# Designing a minibinder against ribosomal protein uL18

The target is Mycoplasma uL18, a protein of the large ribosomal subunit.

Target sequence: MTSKRELLKRRHKRILKSVKRGNEHIRLRITKTNSHVYAQALDDAQQKTIASSSSLSLKLANGNKENCILLAKDLSKRLKALNIDRLVLDRGGHKYHGRIAVIADILREEGIKI

The binding site spans helices and strands. One target helix presents K77, R78, A81 and L82, with N83 in the loop beyond it, while the strands contribute I26, D43 and the stretch from K48 to S52.

The starting binder has 93 residues: PYHMPSEEIKALIDEIIREMRKFPSFVMRAYIRALRNMKRKGLSSERAEILIEMMREMIEVMRSRDEISEDEYQGLQYILSLLRRLVRLARAQ

In silico complex, binder last:
Amino acid sequence: MTSKRELLKRRHKRILKSVKRGNEHIRLRITKTNSHVYAQALDDAQQKTIASSSSLSLKLANGNKENCILLAKDLSKRLKALNIDRLVLDRGGHKYHGRIAVIADILREEGIKI
Amino acid sequence: PYHMPSEEIKALIDEIIREMRKFPSFVMRAYIRALRNMKRKGLSSERAEILIEMMREMIEVMRSRDEISEDEYQGLQYILSLLRRLVRLARAQ
């Protein structure tokens, strides 16, 4: 009578291998180009974008700080729709920048824990 | 604002989840979790509208990258139609 329990253990083990234990949070990655800024919420375990926004996708002229406020508000709405309320900032090897700080501050103001 | 879903809305959410499970991806599982949350904690038409837009964008990207078949595209479009019906029912509450 242990066959059902054994199958659940195997399914659970596969799930755990696909999700890192100490990295259950969604990462916020910010990418800057000469023309635009992109913000992505990434699932570490699957290496997949869950939600994103950018000055390009919002059809804004550039990725200046004012437009970063707009994309951060857009991303917060998308995160809230998925019931995601916590991110871990991933600077991608870059030092903390003014635009990165603006995006993080707006997300925090909107209720996202970073 | 959130409203507790009627039995009709709960049944529609269940149908949407069943259709989404035909597309076994991590991103689709995130949508399923969001729908289960709305079933349990309440539904807003605004939240459902955002999910529609996000899924439409995801489908467009996948199609532009030739990552889905025509059959998969039609199945995803059916899911969108069910989500649109969910928004309509949520607004009527």

Its helix 2 meets the target through F26, Y31 and A34, and its helix 3 through R47, I50, L51, M54 and E57. All structures and binding outcomes here are computed predictions, with no measurements behind them.

## 1. V61R

Problem: Is V61R predicted to let the binder engage the target more strongly?

Solution: Yes, more strongly, and it is carried forward. Neither valine nor arginine at this helix 3 position makes a steady target contact, so the contacts do not explain the gain.

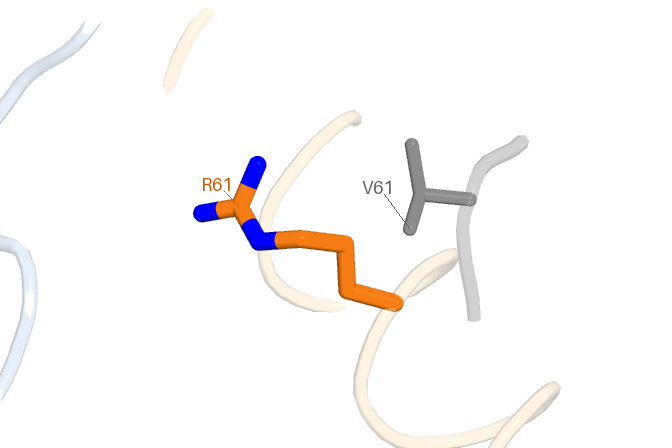
V61R, with the old side chain gray and the new one orange; target residues, blue in close-ups, are too distant to appear here. Each close-up shows one of several predicted models, with close polar atoms joined by dashes; the description keeps to bonds found in a majority of the models.

## 2. L51K

Problem: Suppose L51K is introduced into the best design so far. What happens to binding?

Solution: Predicted binding decreases sharply. Binder L51, in helix 3, rests against target A81 and L82, and with lysine there is no reliable bound arrangement. A charge is probably hard to accommodate against this nonpolar patch, and L51 stays.

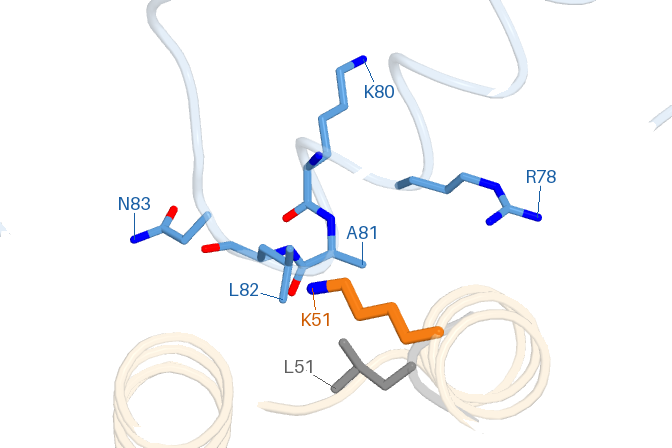
L51K overlaid on the earlier pose, near target A81, L82 and N83.

## 3. F26D/Y31W/R47L

Problem: With F26D/Y31W/R47L, does the binder become less sticky toward the target?

Solution: Yes, far less sticky in the prediction. Beforehand, binder F26 meets target D43, Q46 and I50, binder Y31 meets target L82, and binder R47 meets target A81. The variant cannot be placed with confidence and is dropped. Aspartate may be repelled by target D43, but this variant cannot separate the three effects.

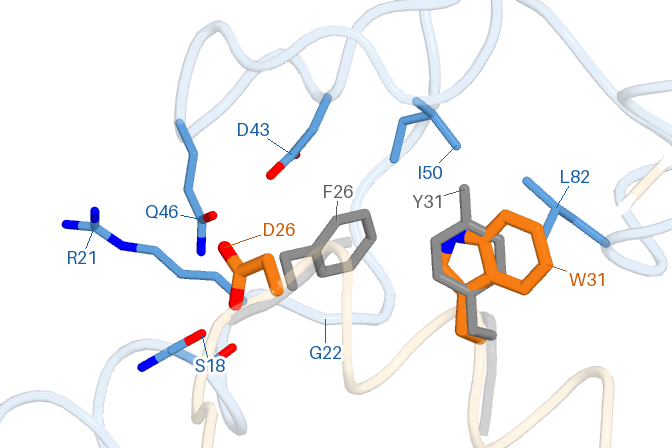
F26D and Y31W overlaid on the earlier pose, with target D43, Q46, I50 and L82.

## 4. V27D

Problem: Would V27D strengthen how the binder grips the target?

Solution: No, it greatly weakens the predicted grip. Binder V27, in helix 2, only grazes target K48 and T49, yet the aspartate variant has no dependable docking position. Despite the nearby lysine, a carboxylate may lose too much hydration here. Valine stays.

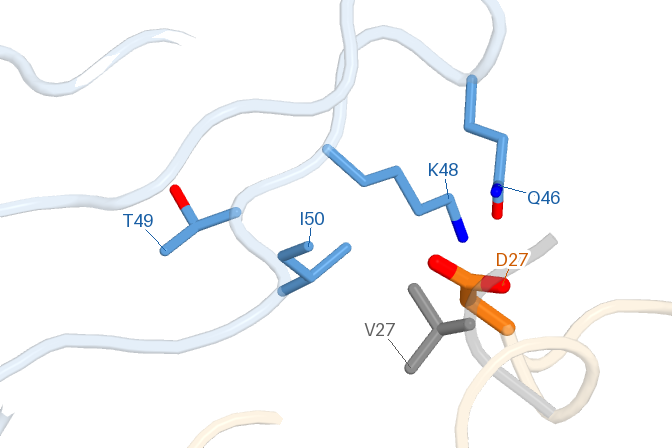
V27D beside target Q46, K48, T49 and I50.

## 5. A34S

Problem: Is the A34S variant going to bind the target worse?

Solution: No, it is predicted to bind about equally. In binder helix 2, alanine lies against target L82, whereas serine forms a hydrogen bond to the backbone of target A81. The new bond may offset the lost packing. A34 is retained.

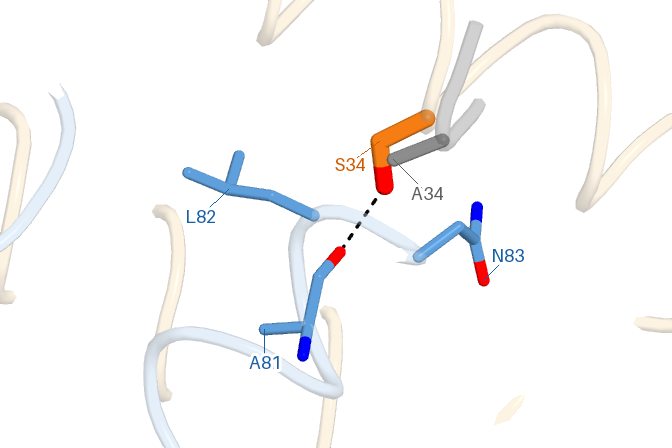
A34S beside target A81, L82 and N83.

## 6. I50D/L51Y/E57Y

Problem: Will I50D/L51Y/E57Y let the binder engage the target more strongly?

Solution: No, modelled engagement is far weaker. In helix 3, binder I50 and L51 together cover target R78, A81 and L82, while binder E57 forms a salt bridge with that arginine. The variant has no credible bound pose and is dropped. Buried charge, added bulk and loss of the salt bridge could each contribute.

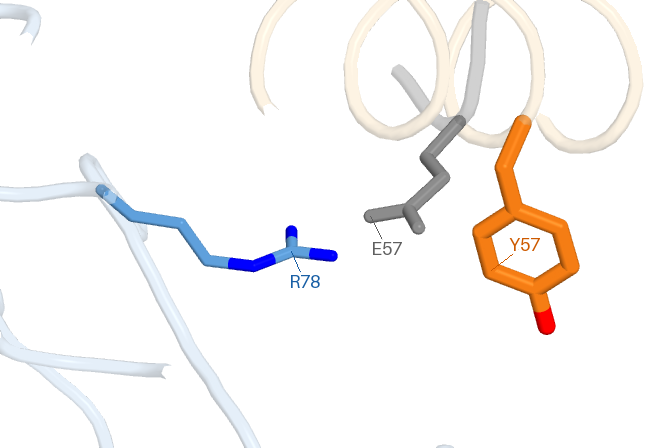
E57Y overlaid on the earlier pose, beside target R78.

## 7. S25Q

Problem: What happens to binding if S25Q is introduced?

Solution: Computed binding decreases steeply, so serine stays. Binder S25, in the loop before helix 2, has no lasting target contact, and the glutamine variant's placement is uncertain. Contacts offer no explanation, though serine may stabilize the start of the helix.

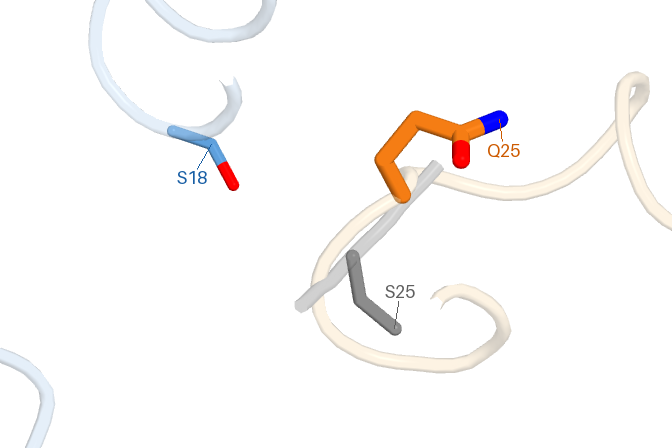
S25Q overlaid on the earlier pose, near target S18.

## 8. F26N

Problem: Does F26N make the binder less sticky toward the target?

Solution: Yes, it is predicted to be much less sticky. The binder loses the ring that lies against target D43, Q46 and I50, and no convincing complex emerges. Small, polar asparagine probably cannot replace that broad hydrophobic surface. F26 stays.

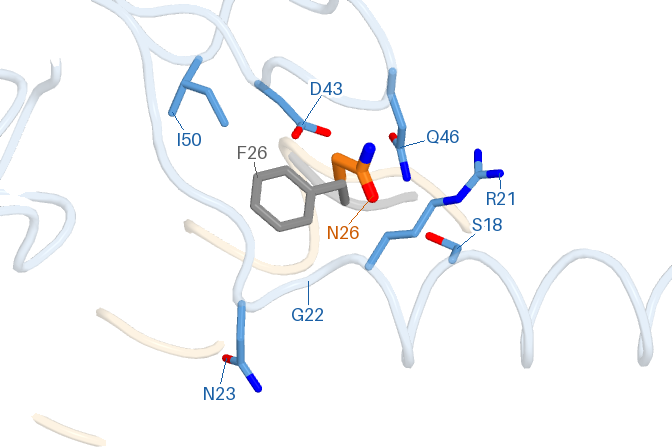
F26N overlaid on the earlier pose, with target D43, Q46 and I50.

## 9. A30L

Problem: Would A30L strengthen the binder's grip?

Solution: Yes, it greatly strengthens predicted binding and joins the best design so far. Alanine in helix 2 just brushes target L82, while leucine settles against target I50, plausibly filling a hydrophobic gap. Binder R33 also gains hydrogen bonds to the backbone of target L82 and N83.

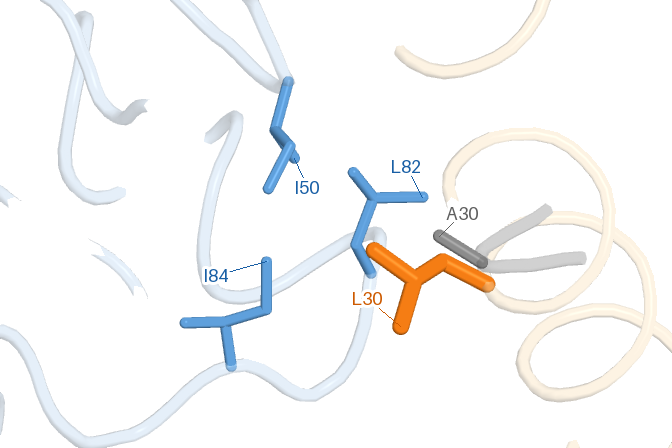
A30L with target I50, L82 and I84.

## 10. R29L/M54V/E67W

Problem: Is the R29L/M54V/E67W variant going to bind worse?

Solution: Yes, far worse by prediction, and it is dropped. Beforehand, binder R29 in helix 2 has no steady partner, M54 in helix 3 spans target A51, R78 and L82, and binder loop residue E67 skims target K48. The variant's pose is unresolved. Valine may lack methionine's reach, but no substitution can be blamed alone.

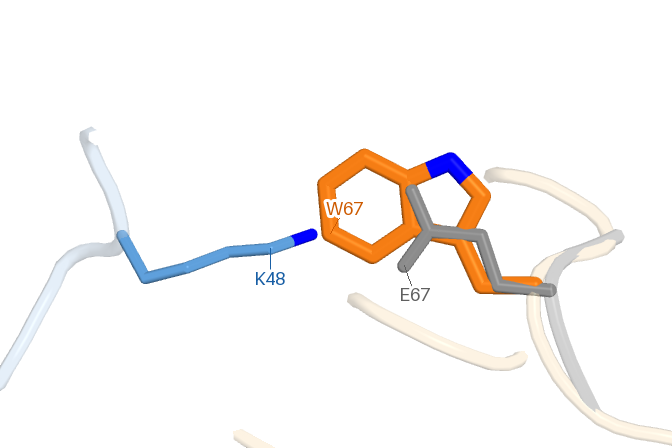
E67W overlaid on the earlier pose, beside target K48.

## 11. L30S

Problem: Will L30S let the binder engage the target more strongly?

Solution: No, far less strongly in the model. Serine touches target L82 in place of I50, and binder R33 loses its hydrogen bond to the L82 backbone, although binder F26 gains contact with target Q46. Like alanine, serine seems too small here, and L30 stays.

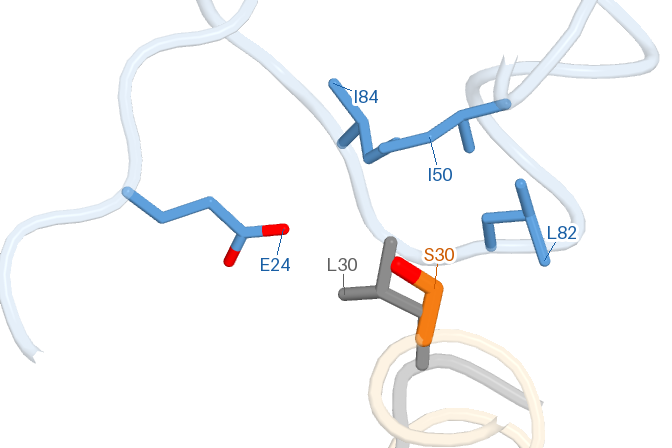
L30S with target I50, L82 and I84.

## 12. I52A/D66G/Y78R

Problem: Suppose I52A/D66G/Y78R is introduced. What happens to binding?

Solution: Predicted binding increases, and all three substitutions are carried forward. These binder positions, in helix 3, a loop and helix 4 respectively, have no steady target contacts before or after. Elsewhere, binder R47 gains hydrogen bonds to target N83 and the A81 backbone. The effect may be indirect and cannot be assigned to one substitution.

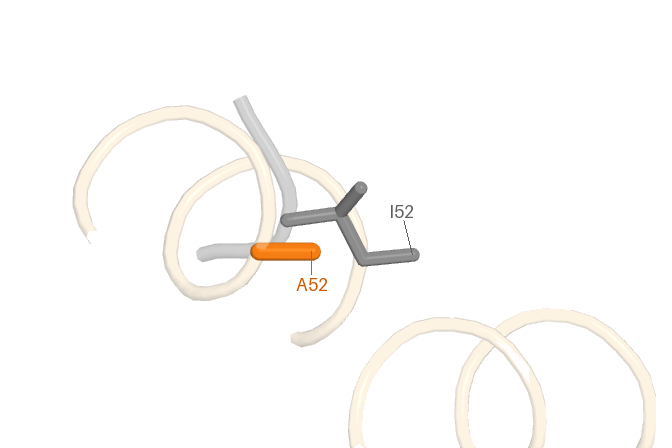
I52A, with no target residue near enough to draw.

## 13. R61A

Problem: With R61A, does the binder become less sticky?

Solution: No, it is expected to be about equally sticky. In the best design so far, binder R61 now leans on target T49. Alanine gives up that contact, which suggests it contributes little. R61 is retained.

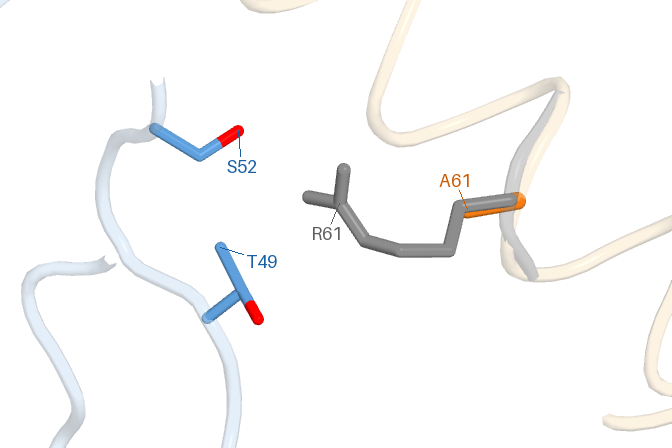
R61A near target T49 and S52.

## 14. R61T

Problem: Would R61T strengthen how the binder grips the target?

Solution: No, predicted binding stays roughly where it was, and R61 remains. Threonine also loses the contact with target T49. The earlier benefit of V61R may therefore owe more to removing valine than to adding arginine, though the surrounding design has since changed.

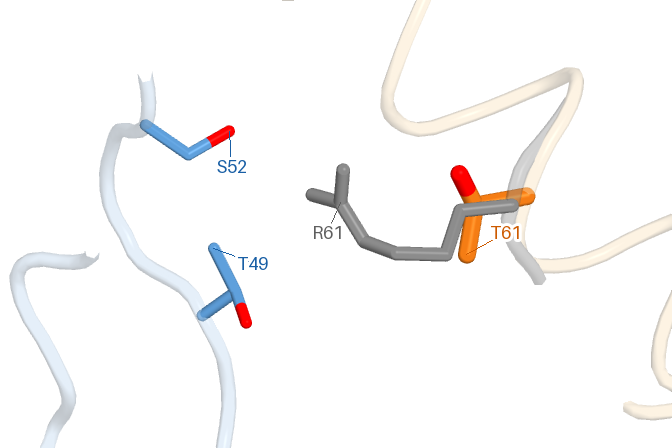
R61T near target T49 and S52.

## 15. F26L/L30K/E53D

Problem: Is the F26L/L30K/E53D variant going to bind worse?

Solution: Yes, it is predicted to bind worse and is dropped. Binder position 26 shifts from target I26, D43 and I50 to V19 and Q46. Binder K30 still reaches target I50, and position 53 in helix 3 grazes target R78 either way. Binder R33 loses its hydrogen bonds to the target L82 and N83 backbone. Helix 2 may sit less snugly, but the individual effects are not isolated.

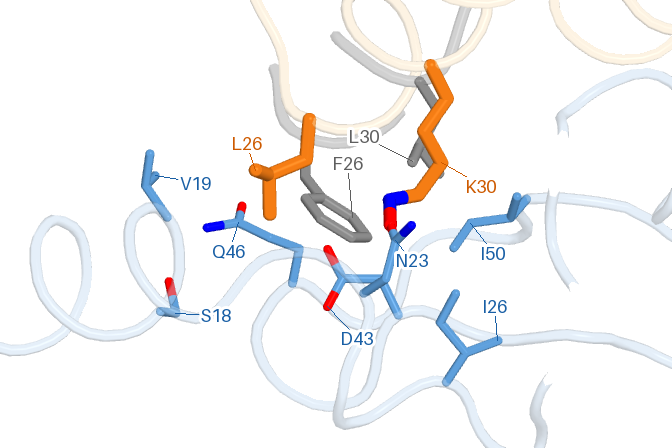
F26L and L30K with target V19, I26, D43, Q46 and I50.

## 16. Y31W

Problem: Will Y31W let the binder engage the target more strongly?

Solution: No, about as strongly by prediction, so Y31 stays. Either ring rests on target L82, and binder N37 gains a contact with target N83. This tolerance suggests that the loss in variant 3 comes mainly from its other substitutions.

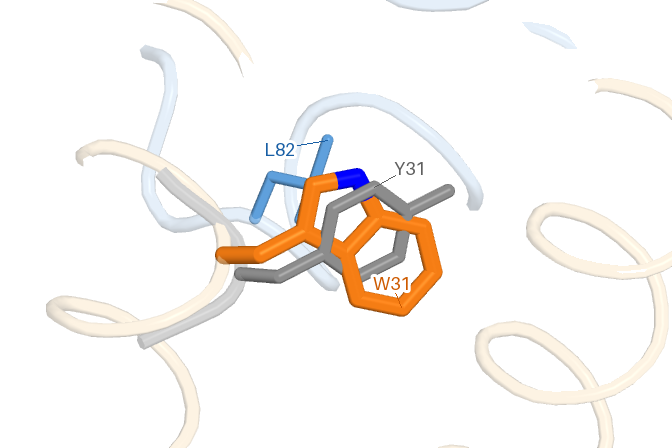
Y31W beside target L82.

## The best design and what the target wants

The best design overall is variant 12, carrying A30L/I52A/V61R/D66G/Y78R, and it is predicted to bind far better than the start.

Final sequence: PYHMPSEEIKALIDEIIREMRKFPSFVMRLYIRALRNMKRKGLSSERAEILAEMMREMIERMRSRGEISEDEYQGLQRILSLLRRLVRLARAQ

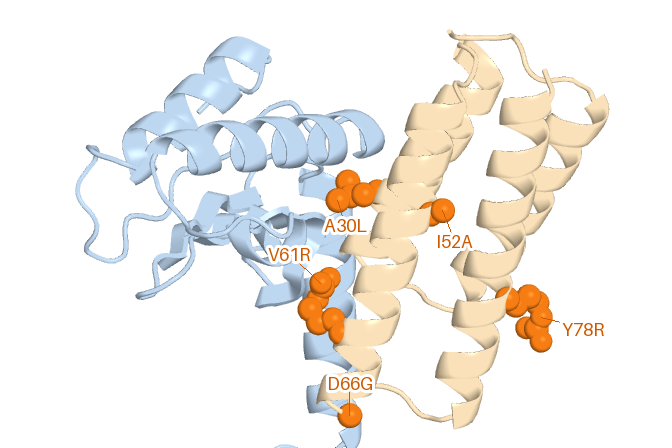
The final complex, with the target pale blue, the binder pale orange and side chains that differ from the start as orange spheres.

The predictions favor a hydrophobic face across two binder helices. Helix 2 does best with F26 and L30 against target I50, an aromatic ring at position 31 and a small residue at 34. In helix 3, nonpolar I50, L51 and M54 cover the target helix around R78, A81 and L82.

Polar contacts border this face in the model, though none is tested by a single substitution. Binder R33 and R47 form hydrogen bonds along target A81 to N83, while binder E57 and E67 form salt bridges with target R78 and K48. Binder position 61 accepts arginine, alanine or threonine.

The predictions argue against small polar residues at binder positions 26 and 30, aspartate at 27, lysine at 51 and glutamine at 25.